The binder, a nanobody, covered a surface where the loops, helices and strands of its target met, with hydrophobic side chains lying among charged ones and exposed backbone. The target was a CobQ/CobB/MinD/ParA nucleotide binding domain-containing protein from a Clostridiales bacterium.

Target sequence: MRRRPMLMARIKARGNNKPIRTIGIVGAHQGAGVTFTALMIGMYLSERLGEDTALLECNNHGDFNRIQSAYAWSSEVSGGFSFHQLTCYKEVMPNQYATILNQNYENIILDLGVGHNTNLEEFLRCSIKIIIGGLAPWNQDKLLEFAKEREELYRNRSIIYLLPYNDRSTIKRLRGKLSGHIYGVPYEKEPTMISKKTCKIFNSIFTF

Starting nanobody: EVQLVESGGGLVQAGGSLRLSCVASGITISGSIMAWYRQPPGNERDWVATILGSATRYADSVKGRFTVSRDNAKNTLYLQMNSLEPEDTATYYCWDAEFSIWGQGTLVTVSS

The two are predicted to dock like this:
């Protein structure tokens, strides 16, 4: 089934009149949904907004090989691969990141992986800093512990928490325990076909 | 505490040049993504230029005339503004991505 050709991307002026955005994404625990969420954001920015977007695998989980096999042609694009209008780069090292920064992307998404071994310095340098977690009730405790361990580092920084598959009451309760902007993202079956509700959430984050 | 303090603004004739400085304290700017914005009188704040690592980006309206750079030893971000036009009249702000903080701004007035 084809997407509607009149999505926002066709009416948006494409010029050098706004700053590049770097979007760092980390998971607070295993199974947080970092790569799935990174894909959803990449699809929103590239397909819905029509913005040149790169998605960088800045971890060693190997998930991007699975994505390449499942969704994209095998063709290479400057050391990456195409996934619809999104350019994905596998297992990006610091020197490759520097090279990608010199290309003409409007958005660069860093999938920084899960847990304490993520590149914290690179996360904190990003324009937009997103922490994923809290899918099940026991994972909400892991999210709170993750945030508490980093409380001093996160102080005075704009942190966004995305909680997949969580309802409004859960989000309201967590707002008293986390400092930052907190959003619940509904269940999405496919990262390439995100709901109107998810688009509204991303609009709040990325037109901010 | 993290602070950004701009300086170097003033009155200049069209066609002239100015160099703005943004001195940072409480943060090491060498690895940070930093930017210059400007707010013309009675208007919204517009993006001017960004520096990230060694890469630089510019708004179309200033490309070729303005240059962003940094001096890591002085922890200072610069904006070199050449071929100034009356439309460049604005309060100029520096911004840091890591802390999402702004300086207080420095006024640039370009007379014809």
């Amino acid at each position: 089934m084809r997407r509607r050709p009149m999505l926002m991307a066709r009416i948006k002026a494409r010029g050098n009149n706004k700053p590049i955005r770097t979007i760092g994404i980390v998971g607070a625990h295993q199974g947080a949904g970092v790569t799935f969420t990174a894909l959803m954001i990449g699809m929103y920015l590239s397909e819905r907004l029509g913005e040149d977007t790169a998605l960088l695998e800045c971890n060693n989980h190997g998930d991007f090989n699975r994505i390449q096999s499942a969704y994209a042609w095998s063709s290479e694009v400057s050391g990456g691969f195409s996934f619809h209008q999104l350019t994905c780069y596998k297992e990006v090292m610091p020197n490759q990141y520097a090279t990608i920064l010199n290309q003409n992307y409007e958005n660069i998404i860093l999938d920084l992986g899960v847990g304490h071994n993520t590149n914290l310095e690179e996360f904190l340098r990003c324009s937009i800093k997103i922490i994923i977690g809290g899918l099940a009730p026991w994972n909400q405790d892991k999210l709170l512990e993750f945030a508490k361990e980093r409380e001093e580092l996160y102080r005075n920084r704009s942190i966004i928490y995305l909680l997949p598959y969580n309802d409004r009451s859960t989000i309201k309760r967590l707002r008293g325990k986390l400092s930052g902007h907190i959003y619940g993202v509904p269940y999405e079956k496919e990262p390439t076909m995100i709901s109107k509700k998810t688009c509204k959430i991303f609009n709040s984050i990325f037109t901010f | 505490e993290v602070q950004l303090v701009e300086s170097g603004g003033g009155l200049v004739q069209a066609g002239g040049s100015l160099r703005l400085s943004c001195v940072a304290s409480g943060i090491t700017i060498s690895g940070s993504i930093m930017a210059w914005y400007r707010q013309p009188p009675g208007n919204e704040r517009d993006w001017v230029a960004t520096i990230l690592g060694s890469a630089t980006r510019y708004a179309d309206s200033v490309k070729g005339r303005f240059t962003v750079s940094r001096d890591n030893a002085k922890n200072t971000l610069y904006l070199q503004m050449n071929s100034l036009e009356p439309e460049d009249t604005a309060t100029y702000y520096c911004w840091d991505a890591e802390f999402s903080i702004w300086g207080q701004g420095t006024l640039v007035t370009v007379s014809s």

All structures and effects on binding here were computed estimates, not measurements. Numbering ran sequentially along each chain rather than by an antibody scheme. Each design mutated the template, meaning the best nanobody so far, and was compared with it.

Design 1 combined p.Tyr58Ser and p.Ala59Asp in CDR2 with p.Phe99Ile in CDR3. Tyr58 had no steady partner, Ala59 grazed target Asn16 and Asn17, and Phe99 lay against target Asn156 and Arg157. Predicted binding got far worse. No reliable pose emerged; losing the flat ring beside the arginine was one possible cause.

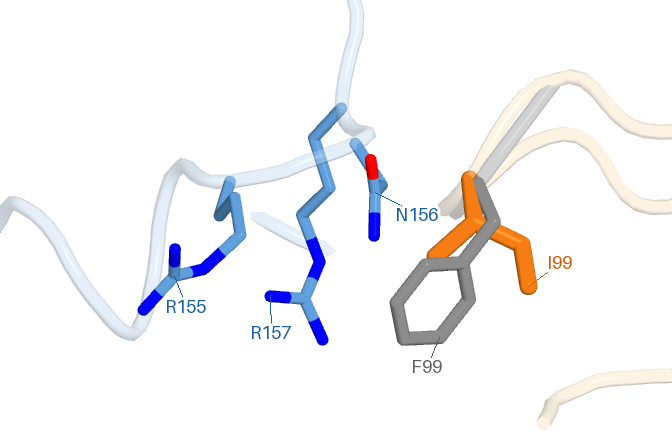
The p.Phe99Ile site, overlaid on the template's pose near target Asn156 and Arg157, with the old side chain gray, the new one orange and target residues blue. The close-ups each come from a single predicted structure, whose polar contacts are dashed; a bond that most other predictions lack is treated as absent in the text.

Design 2 carried p.Gly31Ala in CDR1, with p.Leu52Pro and p.Ala59Met. Gly31 skimmed target Arg125, Leu52 rested on target Ile20 and Leu101, and Ala59 lay near the target's asparagine pair. The prediction classed this mutant as strongly affinity-reducing. It could not be placed with confidence, perhaps because proline distorted CDR2.

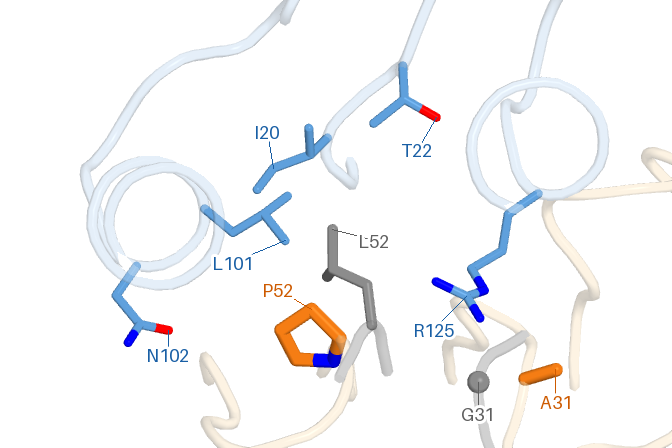
Mutations p.Leu52Pro and p.Gly31Ala with target Ile20, Leu101 and Arg125.

Design 3 paired p.Ile33Glu, at a CDR1 residue touching target Thr22, with p.Leu52Phe, at the leucine against target Ile20 and Leu101. These likely made the nanobody a much tighter binder, and it became the template. Glu33 met target Ile20, Phe52 reached target Thr22 and Leu101, and binder Glu98 gained target Arg125. The ring plausibly filled the hydrophobic patch better, although neither mutation was tried alone.

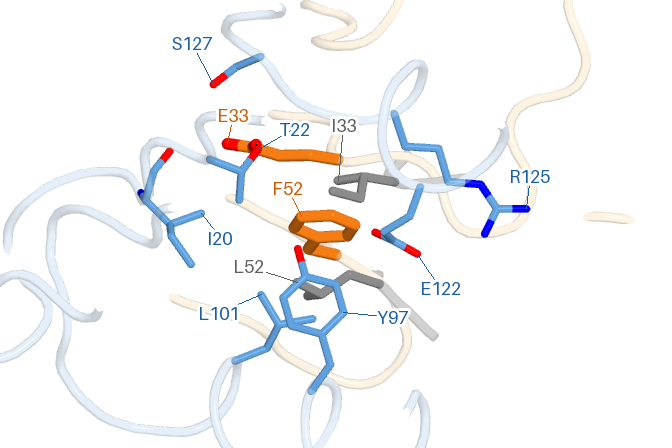
Mutations p.Leu52Phe and p.Ile33Glu with target Ile20, Thr22 and Leu101.

Design 4 introduced p.Ser30Phe, p.Glu33Asn and p.Gly53Tyr. Of the old residues, only Glu33 had a steady contact, with target Ile20. Modelled binding got better, and all three mutations were carried forward. The Phe30 backbone hydrogen-bonded to target Arg125, Asn33 bonded to the target Ile20 backbone, and Tyr53 met target Tyr97 while bonding to target Glu122. Binder Thr50 also reached Ile20. Together these gains presumably outweighed a lost bond from binder Arg57 to the target Gln103 backbone.

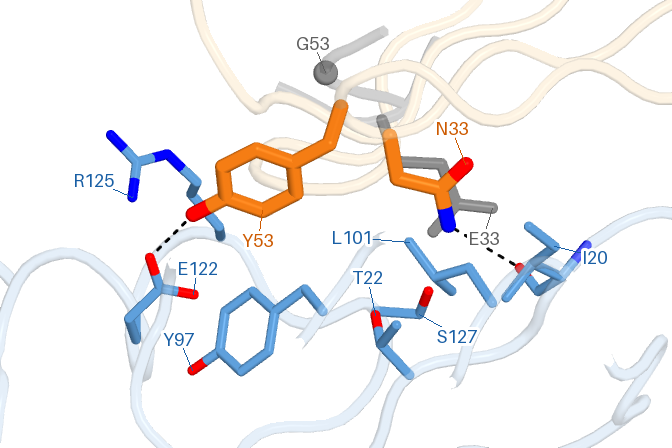
Mutations p.Glu33Asn and p.Gly53Tyr with target Ile20, Tyr97 and Glu122.

Design 5 revisited that region with p.Asn33Arg, p.Phe52Leu and p.Tyr53Asp. Asn33 held the target Ile20 backbone, Phe52 covered target Ile20, Thr22 and Leu101, and Tyr53 engaged target Tyr97 and Glu122. The computed effect was severely affinity-reducing. No dependable complex was found. Two rings had gone, and Asp53 may have been repelled by Glu122.

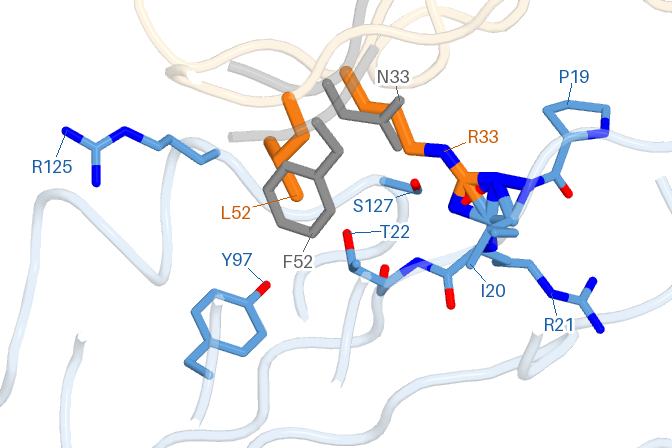
Mutations p.Asn33Arg and p.Phe52Leu with target Ile20, Thr22 and Tyr97.

Design 6 comprised p.Ser32Asp, p.Thr50Ile and p.Glu98Phe. Ser32 brushed target Arg125 and Thr50 touched target Ile20. Glu98 lay along target Leu124 and Arg125, formed a salt bridge with target Arg157, and bonded through its backbone to target Lys129. The nanobody likely became a far looser binder. Its position was left uncertain; phenylalanine may have suited the basic surroundings poorly, but the other mutations could have contributed.

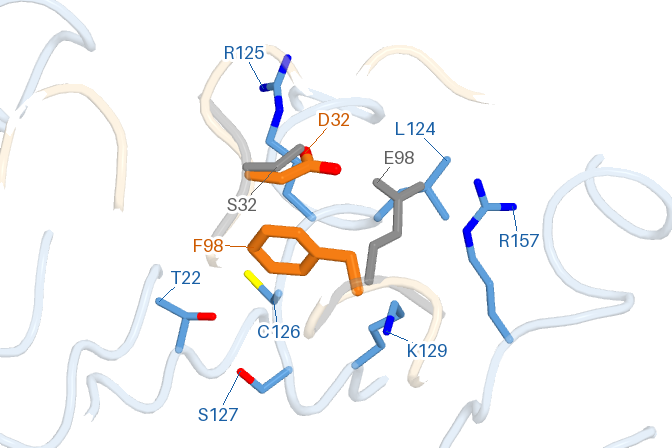
Mutations p.Glu98Phe and p.Ser32Asp, overlaid on the template's pose, with target Arg125, Lys129 and Arg157.

Design 7 applied p.Gly31Val and p.Tyr58Asn to residues that only grazed target Arg125 and Asn17, respectively. With this pair, predicted binding got worse. Val31 now pressed against Arg125 and the Asn58 backbone bonded to target Asn16, but binder Phe30 lost its bond to Arg125, and binder Asn33 and Thr50 left target Ile20. The new peripheral contacts apparently came at the expense of central ones.

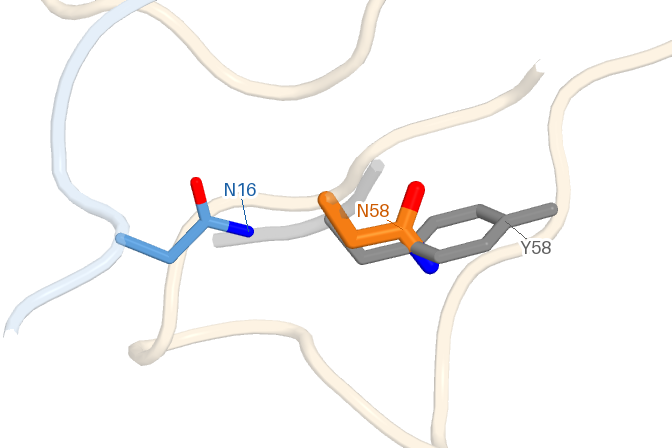
Mutation p.Tyr58Asn with target Asn16.

Design 8 joined p.Ser32Tyr, at the fringe of target Arg125, to p.Phe99Gln, at the ring against target Asn156 and Arg157. It was predicted to be strongly affinity-reducing. No convincing pose remained, and either crowding in CDR1 or the missing ring might have explained this.

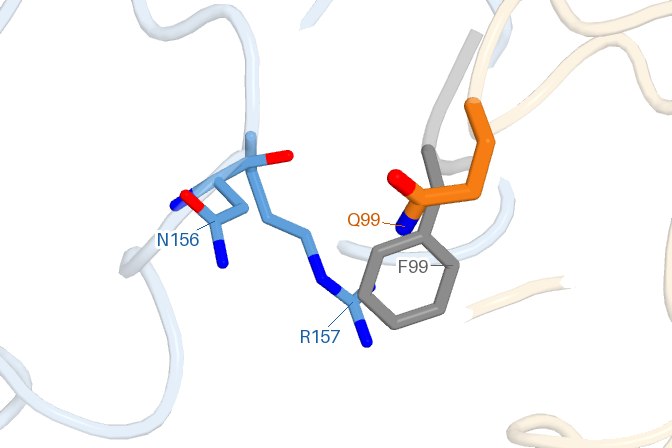
Mutation p.Phe99Gln with target Asn156 and Arg157.

Design 9 made one mutation, p.Phe52Trp, in the side chain spanning target Ile20, Thr22 and Leu101. This likely gave a much looser binder. Trp52 kept Thr22 but exchanged the other partners for target Tyr97 and Leu110, while binder Asn33 and Thr50 lost Ile20. The larger ring seemed to fit only by displacing its neighbours.

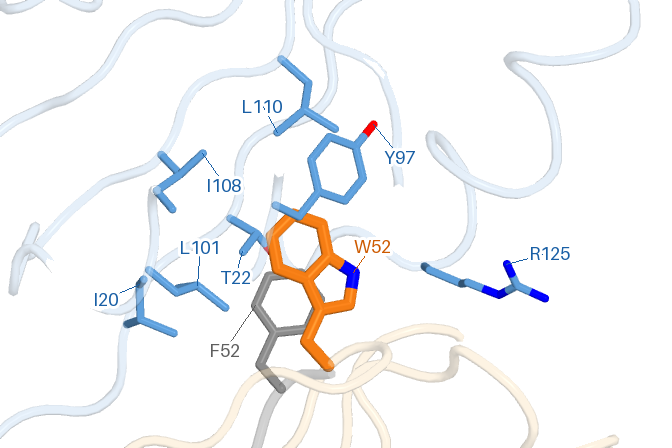
Mutation p.Phe52Trp with target Ile20, Thr22, Tyr97, Leu101 and Leu110.

Design 10, p.Tyr58Phe, removed the hydroxyl from a residue in slight contact with target Asn17. Computed binding got better, and this design became the template. Phe58 itself merely skimmed target Asn16 and Asn17. Elsewhere, binder Gly31 replaced Phe30 in bonding to target Arg125, binder Tyr53 moved from target Tyr97 to Leu101, and binder Arg57 regained the target Gln103 backbone. The benefit was probably indirect, since the local contacts did not explain it.

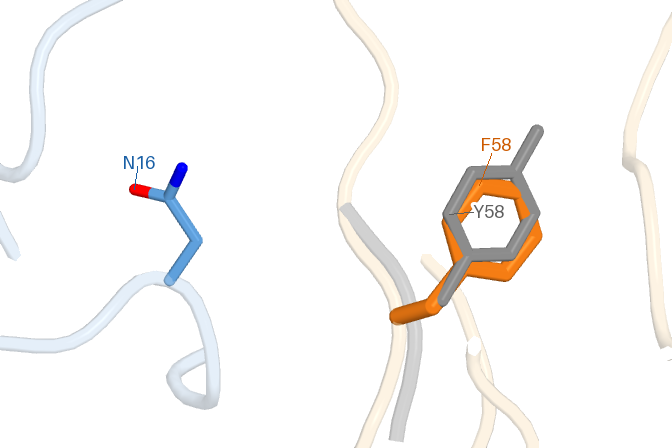
Mutation p.Tyr58Phe with target Asn16.

Design 11 coupled p.Thr50Asp, beside target Ile20, with p.Phe99Leu, beside target Asn156 and Arg157. The predicted classification was sharply affinity-reducing. The complex could not be modelled reliably. A charge against isoleucine could have been costly, as could the loss of the ring.

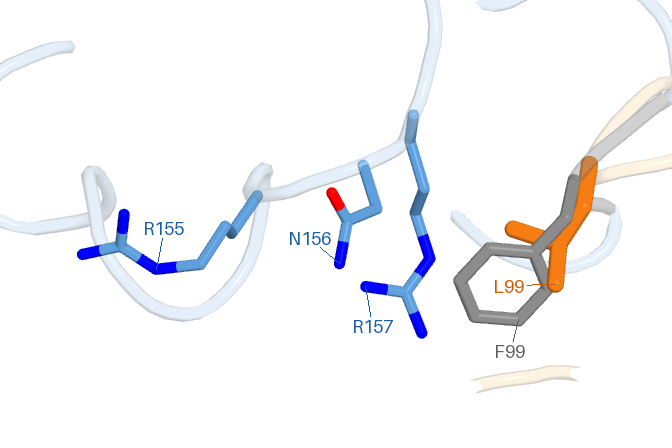
Mutation p.Phe99Leu, overlaid on the template's pose, with target Asn156 and Arg157.

Design 12 contained p.Phe30Ala, p.Ser32Trp and p.Arg57Tyr. Phe30 and Ser32 lightly touched target Arg125, whereas Arg57 lay against target Ile20 and bonded to the backbone of target Lys18, Gln103 and Tyr105. The result was likely a far looser binder. No pose was trustworthy, possibly because tyrosine could not reproduce arginine's fan of hydrogen bonds.

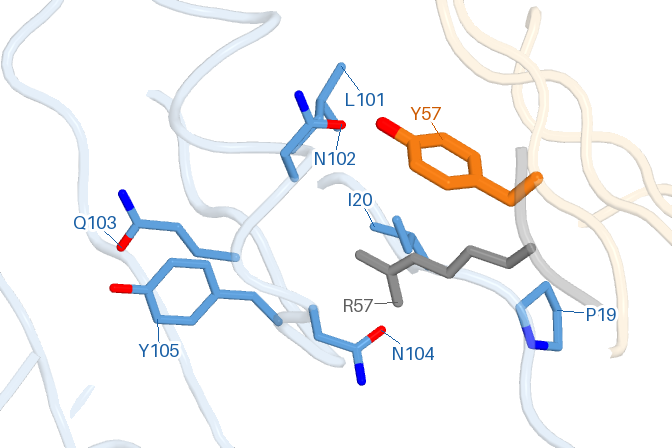
Mutation p.Arg57Tyr with target Ile20, Gln103 and Tyr105.

Design 13 brought together p.Ser32Trp, p.Asn33Ile and p.Phe99Tyr. The old residues, respectively, grazed target Arg125, bonded to the target Ile20 backbone, and leaned on target Asn156 and Arg157. Expected binding got much worse. The model found no secure placement. Isoleucine lacked asparagine's hydrogen-bonding group, but the starting nanobody had tolerated it, so the other mutations were also suspect.

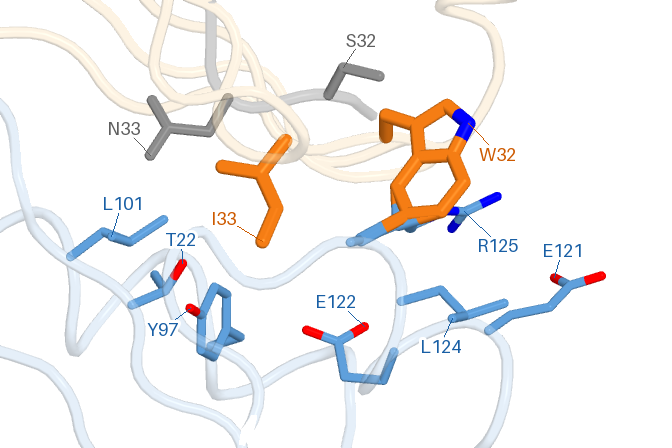
Mutations p.Ser32Trp and p.Asn33Ile with target Thr22 and Arg125.

Design 14 used p.Tyr53His and p.Arg57Met. Tyr53 touched target Leu101 and bonded to target Glu122 and Arg125, while Arg57 held the backbone of the target's loops. This mutant was modelled as strongly affinity-reducing. His53 kept the Glu122 bond, but Met57 only rested against target Ile20 and Leu101, and binder Asn33, Thr50 and Phe52 all lost Ile20. Hydrophobic contact appeared a poor substitute for the backbone bonds, though the histidine's share was unknown.

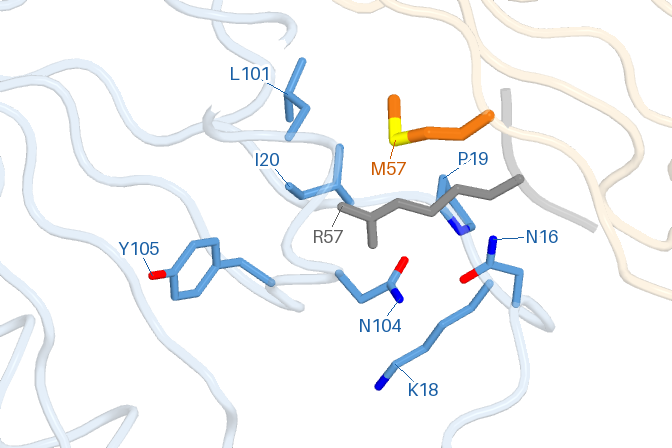
Mutation p.Arg57Met with target Lys18, Ile20, Leu101 and Tyr105.

Design 15 consisted of p.Phe52Asp alone, at the ring over target Ile20, Thr22 and Leu101. It likely made the nanobody a far looser binder. No credible pose survived, as might be expected when a short, charged side chain faced a largely hydrophobic patch.

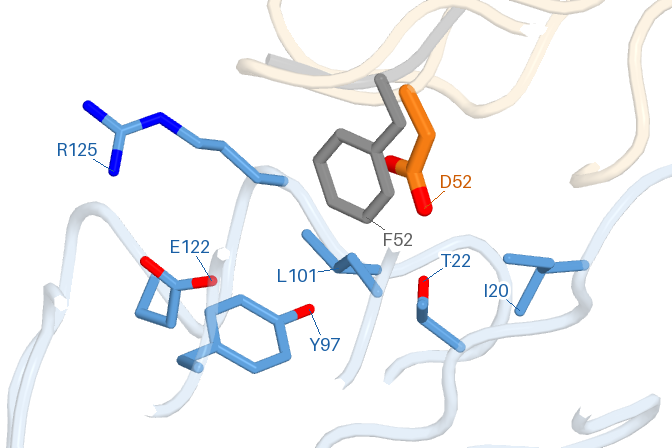
Mutation p.Phe52Asp with target Ile20, Thr22 and Leu101.

Design 16 combined p.Arg57His, at the residue bonded to target Lys18, Gln103 and Tyr105, with p.Glu98Gly, at the salt-bridge partner of target Arg157. Here predicted binding got far worse. His57 bonded only to the target Leu101 backbone, Gly98 retained only its backbone bond to target Lys129, and binder Gly31, Asn33 and Thr50 lost their contacts. Shortening both side chains probably loosened separate parts of the interface.

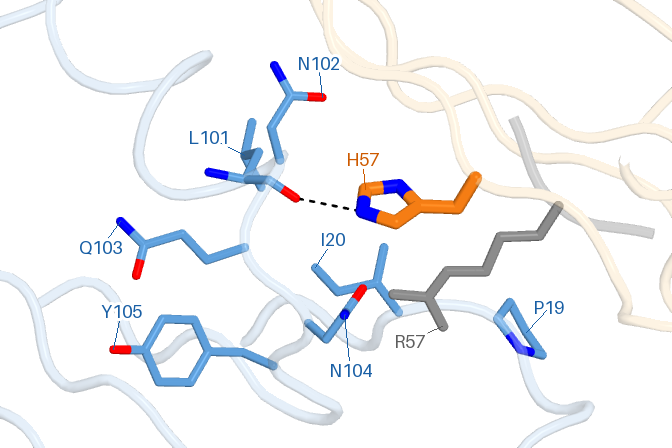
Mutation p.Arg57His with target Leu101, Gln103 and Tyr105.

Design 17 carried p.Arg57Ser, p.Ala97Ser and p.Phe99Leu. Arg57 gripped the target's loop backbone, Ala97 sat against target Ser127, and Phe99 covered target Asn156 and Arg157. The computed effect was heavily affinity-reducing. No firm pose was obtained; serine was presumably too short to replace arginine, although the causes could not be separated.

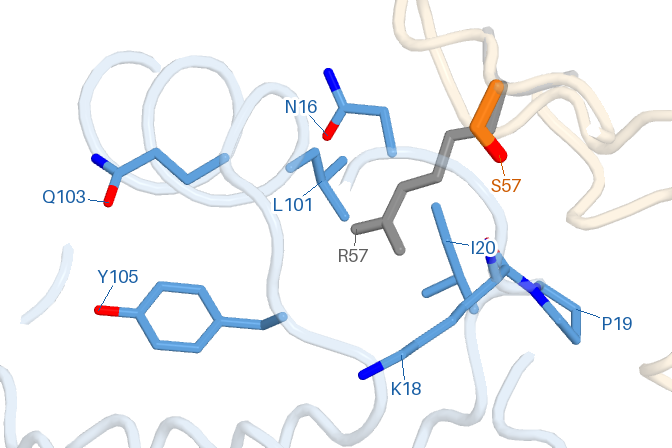
Mutation p.Arg57Ser, overlaid on the template's pose, with target Lys18, Gln103 and Tyr105.

Design 18 paired p.Phe58Tyr, at the ring skimming target Asn16 and Asn17, with p.Glu98Gln, at the glutamate paired with target Arg157. The binder was likely neither tighter nor looser, and the template was retained. Tyr58 brushed only Asn17, and binder Gly31 lost its bond to target Arg125. Gln98 kept the glutamate's other contacts and replaced the salt bridge with a hydrogen bond. Length and polarity thus seemed to matter more than charge, unless the mutations offset each other.

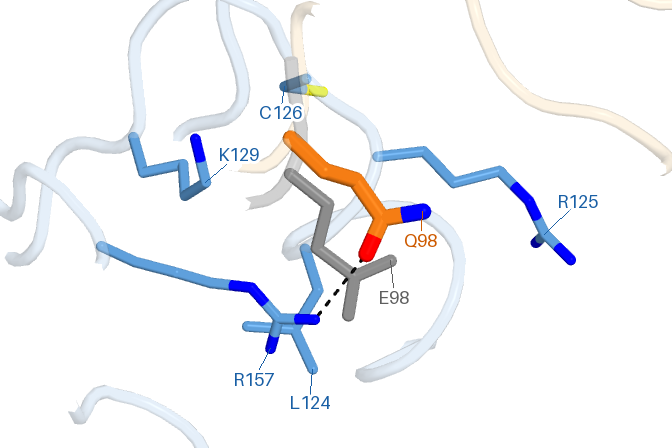
Mutation p.Glu98Gln with target Leu124, Arg125, Lys129 and Arg157.

The best overall was design 10, which differed from the start by p.Ser30Phe, p.Ile33Asn, p.Leu52Phe, p.Gly53Tyr and p.Tyr58Phe. Its interface was modelled with confidence, and it was predicted to bind far better than the starting nanobody.

Final nanobody: EVQLVESGGGLVQAGGSLRLSCVASGITIFGSNMAWYRQPPGNERDWVATIFYSATRFADSVKGRFTVSRDNAKNTLYLQMNSLEPEDTATYYCWDAEFSIWGQGTLVTVSS

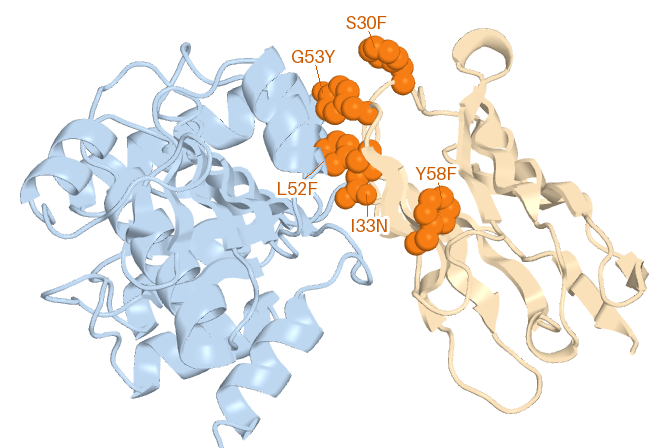
The whole final complex, with the target pale blue, the binder pale orange and side chains differing from the start as orange spheres.

The predictions favored a medium-sized hydrophobic ring, binder Phe52, over target Ile20, Thr22 and Leu101; tryptophan and aspartate each fared far worse there. Around it, the favored arrangement had binder Asn33 and Thr50 holding Ile20, Tyr53 bonding to target Glu122 and Arg125, and framework Trp47 covering target Asn17 to Pro19. Binder position 58 did better with phenylalanine than with tyrosine.

The predictions also favored keeping binder Arg57 as a long hydrogen-bond donor to the target backbone, a long polar residue such as glutamate or glutamine at binder position 98, and binder Phe99 against target Asn156 and Arg157. Replacing Ser32, Arg57 or Phe99 always accompanied a large predicted loss, although none was mutated alone. The recurring pattern to avoid was gaining contacts at the rim while giving up the hold on target Ile20.